Biochemist: A phenylalanine on one of the target's loops sits among side chains from the binder's strands and helix. The target is an Immunity protein 52 domain-containing protein from Cystobacterineae, and the design is a 91-residue minibinder.

Target sequence: MSETYYAGCYWLARSEPVEACAQRLASFIQQLGPLEPTWNRWHQAAANFEKARKRQIQPDEATLAKLMKSKAHRFMDRSSFWLWAGENEEETSGTHGFCGSASPHSPSVCVVTTGSRGSVGERLVTAPVLTEVMRAMALAWEPEVGIATSHAHLEQIKVDQFSSPGTFVGWVMYFADFRGPVPPLPAPVQVEHIPDRGTLITLTPEKFTVSNPAHVALAADVQARLQEAGLLKPLRPWGTGAPQSG

Starting binder: MADIVVKVKIEKYGGYYTISIKIYDLKTGDEIKIDNPHVSQSIEDVINYLKEIKEYGEKEKDVEVRIFYNGGKEIDIDDLIKKLEEELKKQ

In silico complex, binder last:
Amino acid sequence: MSETYYAGCYWLARSEPVEACAQRLASFIQQLGPLEPTWNRWHQAAANFEKARKRQIQPDEATLAKLMKSKAHRFMDRSSFWLWAGENEEETSGTHGFCGSASPHSPSVCVVTTGSRGSVGERLVTAPVLTEVMRAMALAWEPEVGIATSHAHLEQIKVDQFSSPGTFVGWVMYFADFRGPVPPLPAPVQVEHIPDRGTLITLTPEKFTVSNPAHVALAADVQARLQEAGLLKPLRPWGTGAPQSG
Amino acid sequence: MADIVVKVKIEKYGGYYTISIKIYDLKTGDEIKIDNPHVSQSIEDVINYLKEIKEYGEKEKDVEVRIFYNGGKEIDIDDLIKKLEEELKKQ
């Protein structure tokens, strides 16, 4: 088993104070809890699993704000986080990212790593779970774009084209409303609009894998349709037509 | 002496770049790794982001910024900026 998976969401140049970033992260973590049992017990990441296991935290706003204000979690005008979940080293999963930067040259991000090994990986790497992770990302982070797919699929795309967030497709996708309307997509693609946010797209209810030619062909078909509709483009600085954040 | 070391790793991949950041707290030994492996940046964005990072490193007395380029070799930030600006002109 070597194909690994991730979910990420991205936005650009949306300045936010640490407290707002902590509020978004707390909301995100709260929404993850029902999806996976191990996502109800979180730890600060450390040099190794043994050390991280001893650094359990409660992921409420106040605790996260204090953590994210520390020098180790600040880089320029960015607030960072890196949290682990799991009961053993082989089944570790987590979330990490940067939030709050006004810089137009490097986006803010939230990534979920699925751990891909053992029973935790098998539970996480499914269309229902990854779709709900992306929904939680849309609700908590208000990103411009999001994608969940395999690293192997991403590597295939990088060989053939420039891979910037928002310019390629994956197993699960999210596009904010200001990116434009989603065109009709072929079966079995599922399309759902999230009020006041954007559109959630899931290519297949099966586990997406590069070893399945039908999956790769479907991704290519959806790529062409979204490209023609003008949805596949680089991130743009927040506030150039983007919705106001609350 | 710095309390925090920030290592910025830049890798070229075809016509674009990826940036990885690691933050080390020298007092506690804590490490924060923030990868954006799915964010490819244009040469112009990388140049401008390096200029922002340079300004940050000059302003923050207790932070040391170290830059690594292609294959993990440490490089002076001004040298890398100049190298990339020259590469951009060849386009």

Structural biologist: All structures and outcomes here come from computational prediction, not measurement. Each candidate is compared with the template, the best design so far.

Biochemist: I need a binder at least as good as the template. Does I4->D clear that bar?

Structural biologist: Yes, it is predicted to match it. On the binder's first strand, isoleucine rests against target K71. Aspartate only grazes target K71 and A72, forming no salt bridge despite its charge. The template stays.

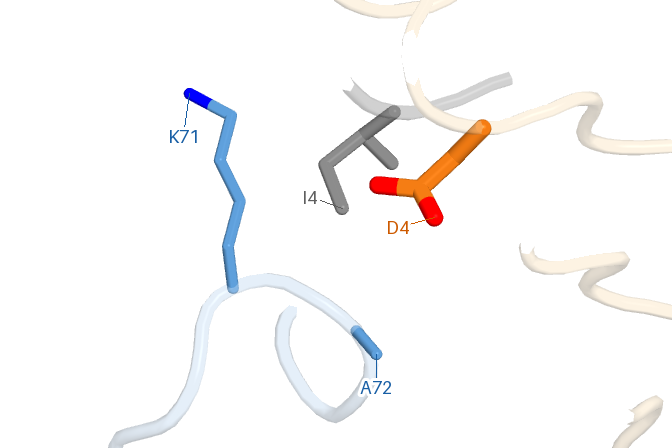
I4->D beside target K71 and A72, with the old side chain gray, the new one orange and the target's residues blue. These views use one predicted model apiece and draw its polar contacts as dashes; the discussion ignores those that don't recur across predictions.

Biochemist: How does I21->M alter the interaction?

Structural biologist: The predicted interaction is essentially unaltered. This second-strand isoleucine touches target F75 and F98, while methionine keeps only F75. Another hydrophobic side chain seems tolerable, but the template keeps isoleucine.

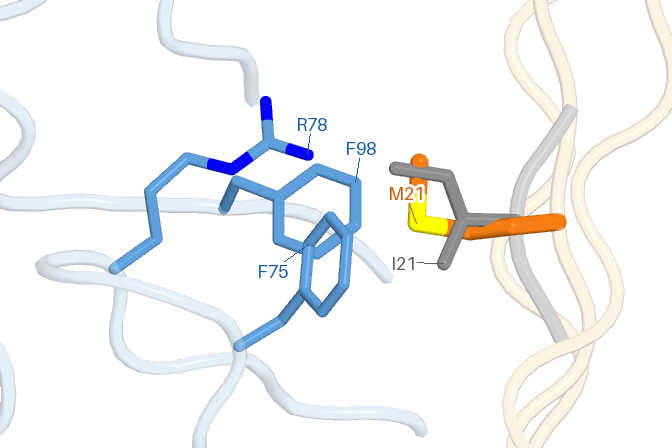
I21->M with target F75, R78 and F98.

Biochemist: Does G14->K sacrifice binding strength?

Structural biologist: No, predicted strength improves. The loop glycine has no steady partner, whereas lysine reaches target D160 and forms a salt bridge. That charge pair probably explains the gain, which comes despite binder Y49 losing its hydrogen bond to target R78. K14 joins the template.

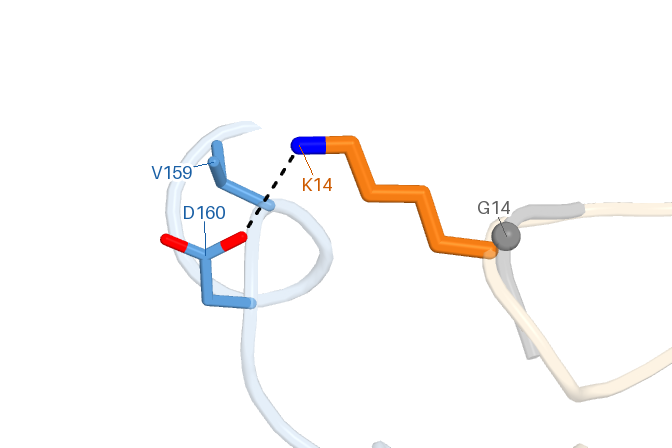
G14->K with target V159 and D160.

Biochemist: Does S20->K/N36->M/H38->G help or hurt?

Structural biologist: It helps, by prediction. In the binder's loop after the third strand, methionine settles against target V109, which asparagine only brushes. Glycine gives up histidine's hydrogen bonds to target Y6 and Y10, so lost contacts need not be fatal; perhaps it lets the loop fit more easily. Second-strand position 20 has no steady contact either way. All three carry forward, their contributions unresolved.

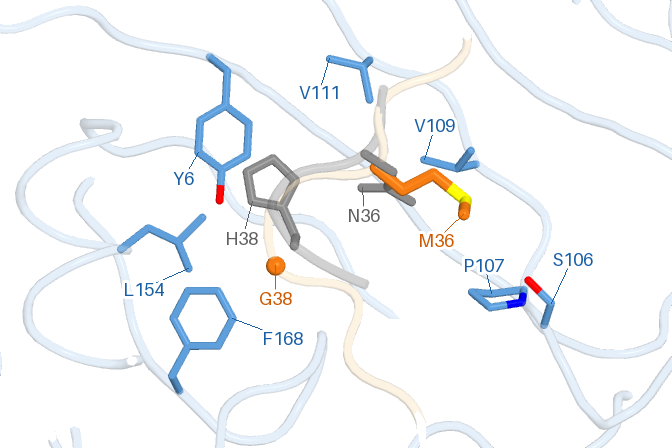
H38->G/N36->M with target Y6, V109, L154 and F168.

Biochemist: Does P37->F/D45->Y lose affinity?

Structural biologist: Yes, much predicted affinity is lost. Phenylalanine keeps the loop proline's contacts with target Y6, Y10 and V111 and adds H151. On the helix, tyrosine lies against target H105 and S106 but lacks aspartate's hydrogen bond to H105, and binder Q41 loses its own bond there. Those losses, or losing proline's rigidity, may outweigh the extra packing. Neither is kept.

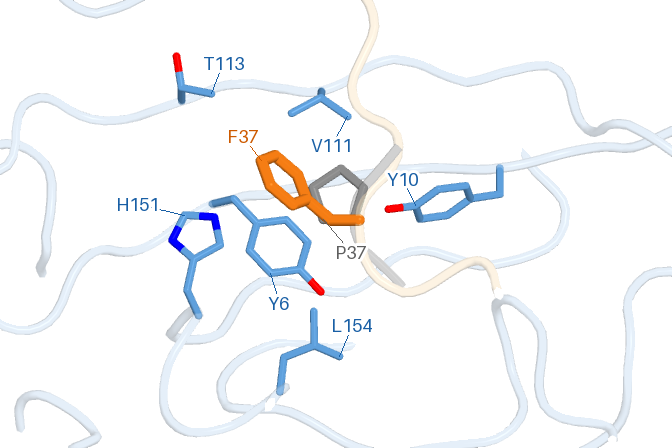
P37->F with target Y6, Y10, V111 and H151.

Biochemist: Is Q41->L at least as good as the template?

Structural biologist: Yes, the two are predicted to be about equal. The loop glutamine hydrogen-bonds to the backbone of target H105, which leucine merely skims. New contacts elsewhere, including a bond from binder Y13 to target K158, may compensate. The template retains Q41.

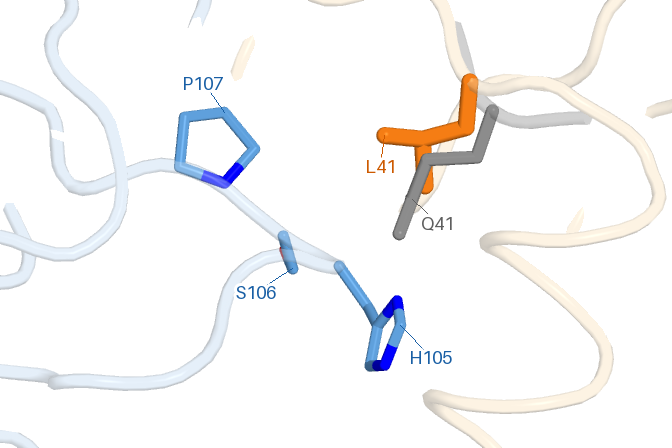
Q41->L with target H105, S106 and P107.

Biochemist: What does I34->V/D45->L/Y49->I do to the interaction?

Structural biologist: The modelled interaction is diminished. Third-strand valine keeps isoleucine's contacts with target H96, G97 and F98. On the helix, leucine cannot hydrogen-bond to target H105, and isoleucine loses tyrosine's hold on target M76 and R78. The helix substitutions look the likelier cause, and the template stands.

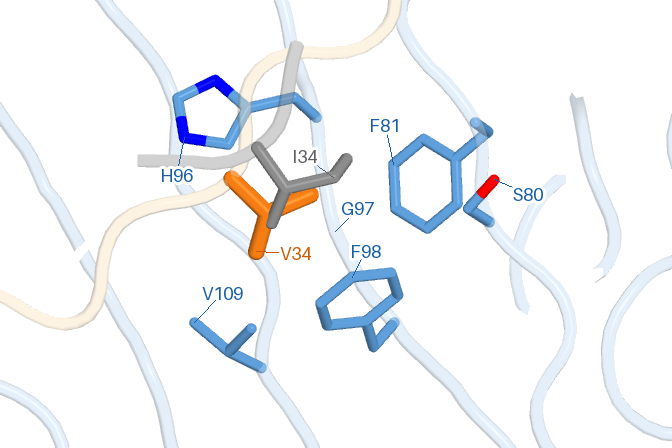
I34->V with target H96, G97 and F98.

Biochemist: Does E31->Y/G38->A/Y49->Q cost binding strength?

Structural biologist: Yes, predicted strength drops. Third-strand tyrosine gains packing against target A47 and W82, and loop alanine against target L154 and F168. Glutamine, however, trades target M76 and R78 for hydrogen bonds to H105 and S106, while binder Q41 and D45 lose their bonds to H105. That rearrangement may be the cost. None carries forward.

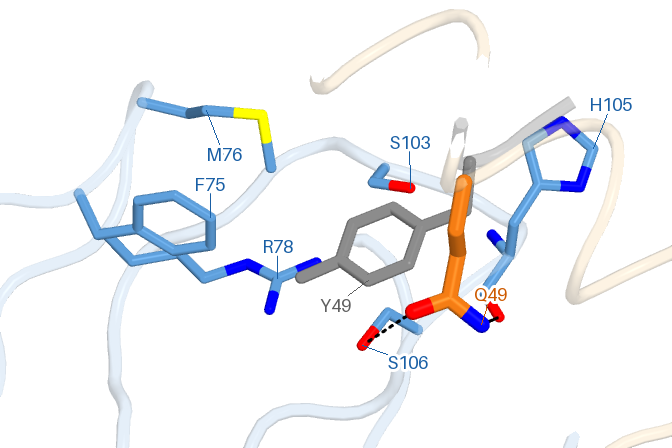
Y49->Q with target M76, R78, H105 and S106.

Biochemist: Is D30->N/I32->A/D45->P a help or a hindrance?

Structural biologist: A severe hindrance in the prediction, and the binder shifts on the target. On the third strand, asparagine loses the salt bridge to target R55, and alanine gives up close contact with target H73 and W82. Proline removes the hydrogen bond to target H105 and may strain the helix. Any could contribute, and all are dropped.

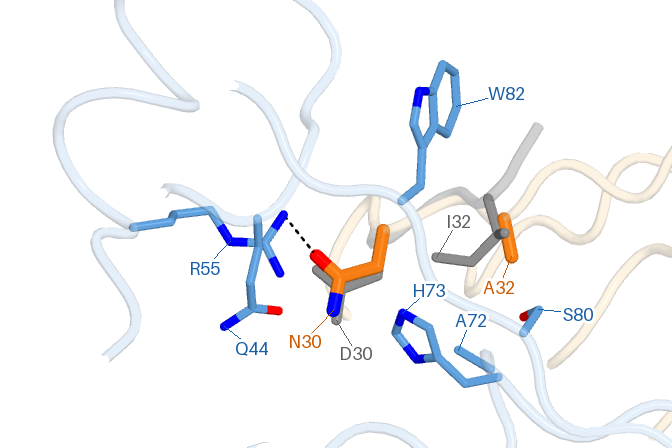
I32->A/D30->N with target R55, H73 and W82.

Biochemist: Is affinity lost with I32->V/I34->V?

Structural biologist: No, it gains predicted affinity. Binder V32 keeps target H73 and W82 and adds F81, while binder V34 keeps target H96, G97 and F98. Nearby, binder G29 and E31 gain hydrogen bonds to target K51 and A47, respectively. Slightly smaller branched side chains may let the third strand sit closer. Both enter the template.

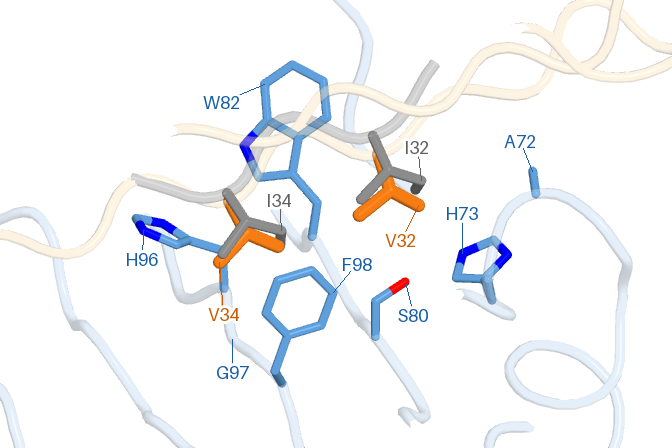
I34->V/I32->V with target H73, W82, H96 and F98.

Biochemist: Does D30->Y/E52->Y measure up to the template?

Structural biologist: No, it is predicted to fall far short. Strand position 30 trades its salt bridge with target R55 for contact with H73. Helix position 52 swaps its hydrogen bond to target S103 for one to D77. The strand's bond to target K51 also goes, so looser anchoring there is a plausible cause. Neither is adopted.

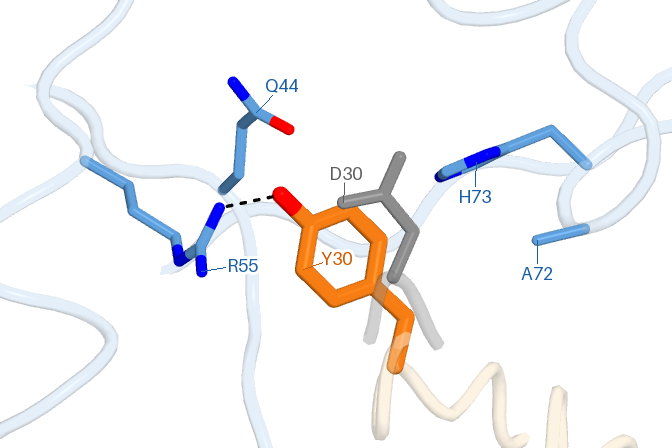
D30->Y with target R55 and H73.

Biochemist: How does the interaction respond to D35->L/V39->I/Y49->W?

Structural biologist: It is expected to weaken. In the loop, leucine preserves the backbone bond to target H96 and isoleucine adds target V109. On the helix, tryptophan adds target F75 and H105. Binder G29 loses its bond to target K51, but otherwise the contacts don't explain the decline. The template is unchanged.

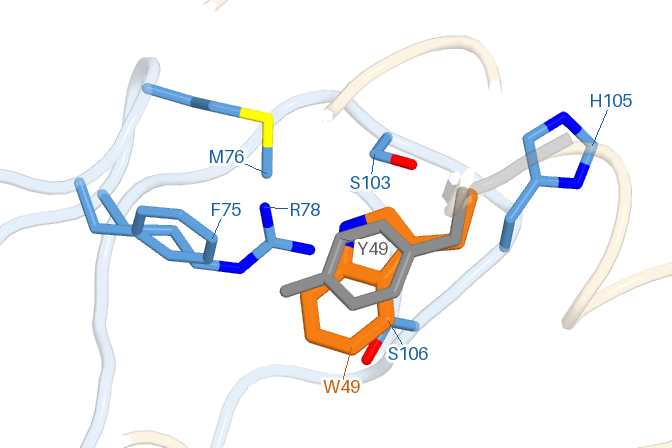
Y49->W with target F75, M76, R78 and H105.

Biochemist: Is strength sacrificed with G29->E/V32->E/N48->R?

Structural biologist: Yes, predicted strength falls sharply. Position 29 loses its backbone bond to target K51. Glutamate at 32 pairs with target R55 but leaves H73, F81 and W82, suggesting that a salt bridge cannot replace this strand's packing. Helix arginine touches target H105, as asparagine does. All three are set aside.

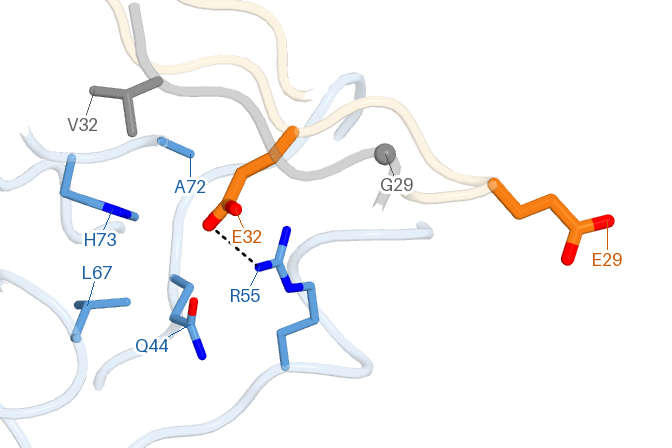
V32->E/G29->E with target R55, A72 and H73, the old binder overlaid on the new pose.

Biochemist: Does K33->A help or hurt?

Structural biologist: Neither, according to the prediction. Alanine still meets target W82 from the third strand, so lysine's length and charge appear dispensable. The template keeps K33.

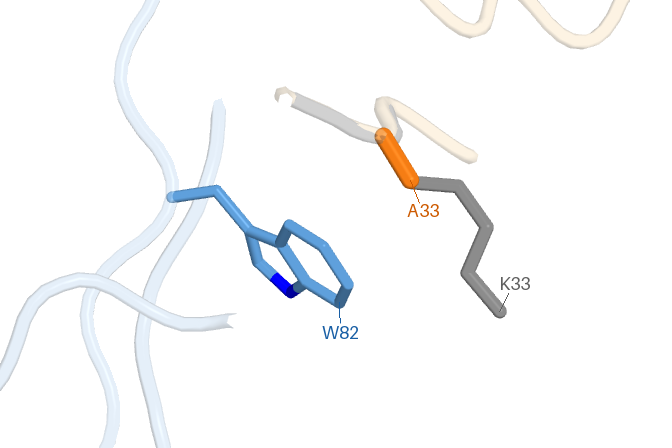
K33->A with target W82.

Biochemist: Does E31->I/V39->I/Y56->R give up affinity?

Structural biologist: Yes, computed affinity declines. Isoleucine at 31 loses glutamate's bond to the backbone of target A47, while isoleucine at 39 adds target V109. Helix arginine forms a salt bridge with target D77 but leaves F75, as do binder I21 and I23. Uncovering that phenylalanine may be costly. The template stays.

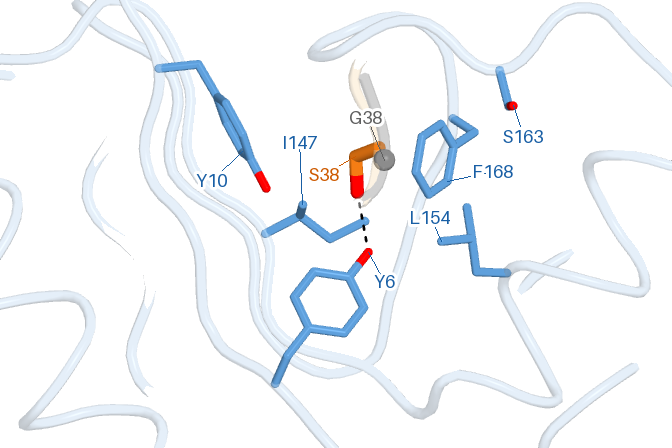
G38->S with target Y6, Y10 and F168.

Biochemist: And G38->S/I53->V, which comes just before that candidate and starts from the same template: does it clear the bar?

Structural biologist: No, it is predicted to fall short. Loop serine gains a hydrogen bond to target Y6, and helix valine keeps target F75 and M76. Yet binder G29, E31 and Y49 lose contacts with target K51, A46 and R78, respectively. A side chain at 38 may disturb the wider fit, though valine could contribute. Like E31->I/V39->I/Y56->R, this candidate is not kept.

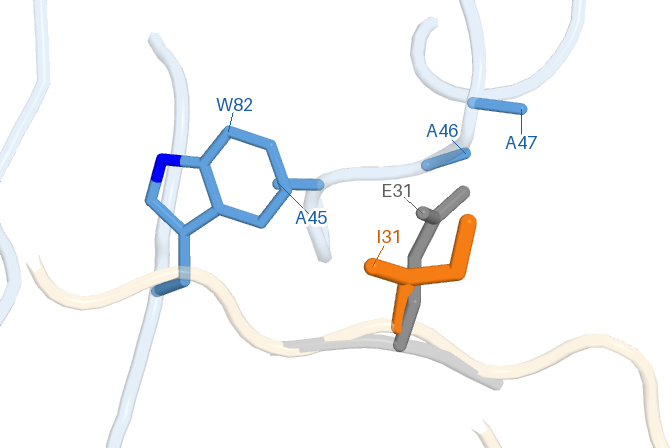
E31->I with target A46, A47 and W82.

Biochemist: How does D3->N/E31->Q change the interaction?

Structural biologist: Hardly at all, in the prediction. Near the binder's N-terminus, position 3 loses only a glancing contact with target K71. Glutamine stays against target A46 and W82 without the bond to A47, and binder G29 loses its bond to target K51, so neither bond seems essential. The template remains.

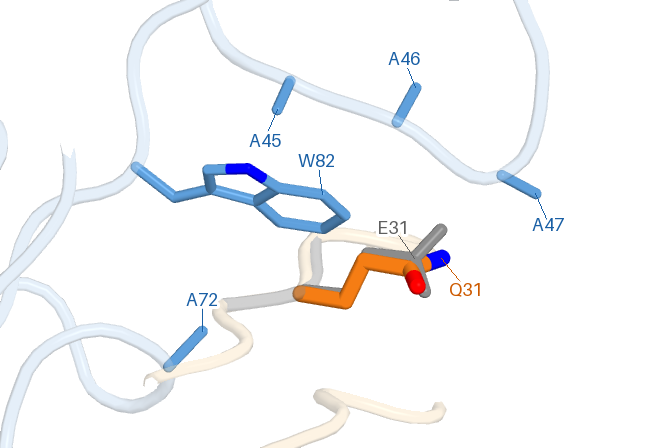
E31->Q with target A46, A47 and W82.

Biochemist: Does V34->I/G38->H sacrifice strength?

Structural biologist: Yes, restoring these starting residues lowers predicted strength. Isoleucine adds target S80, and histidine presses against target L154, P165 and F168. Meanwhile, binder P37 loses its backbone bond to target Y10, and binder Q41 its contact with target S106. The extra bulk may displace the loop. Neither is retained.

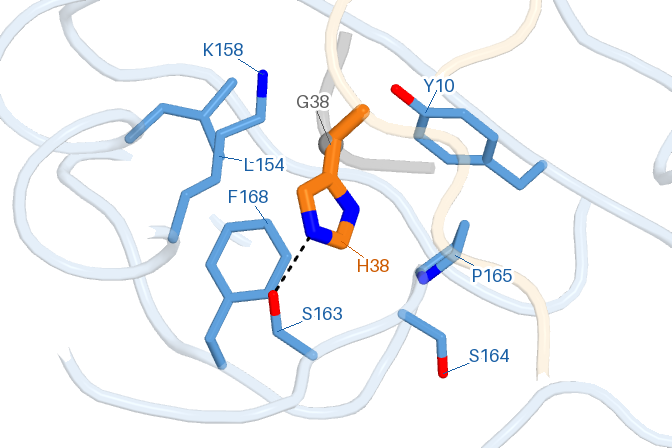
G38->H with target Y10, L154, P165 and F168.

Biochemist: Which design is best overall?

Structural biologist: The one carrying G14->K/S20->K/I32->V/I34->V/N36->M/H38->G. It is predicted to be far better than the start, with a confidently modelled interface.

Final binder: MADIVVKVKIEKYKGYYTIKIKIYDLKTGDEVKVDMPGVSQSIEDVINYLKEIKEYGEKEKDVEVRIFYNGGKEIDIDDLIKKLEEELKKQ

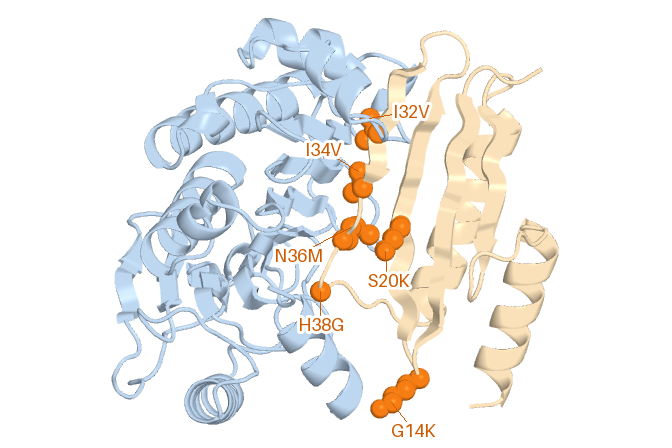
The final complex, with the target pale blue, the binder pale orange and side chains that differ from the start as orange spheres.

Biochemist: What does this target want from a binder?

Structural biologist: The predictions favor hydrophobic cover for target F75 and M76, supplied by binder V6, I21, I23, Y49, I53 and Y56. Along the third strand they favor valines at 32 and 34, against target W82 and F98 and their neighbors. Charge suits places with a partner: binder K14 for target D160 and, less cleanly shown, binder D30 for target R55.

In the binder's loop, the favored combination is hydrophobic M36, P37 and V39 with glycine at 38. On its helix, it is D45 hydrogen-bonding to target H105, and Y49 lying across target M76, R78 and S106. Binder positions 4, 21, 33 and 41 each tolerate the single substitution tried.

The predictions disfavor candidates that put alanine or glutamate at 32, restore a side chain at 38, or replace binder D30, D45 or Y49, although those substitutions all come in combinations. Added aromatic bulk repeatedly brings new contacts in candidates that fare worse, so the favored binder seems to be a close-fitting one, with modest side chains along the third strand and the loop after it.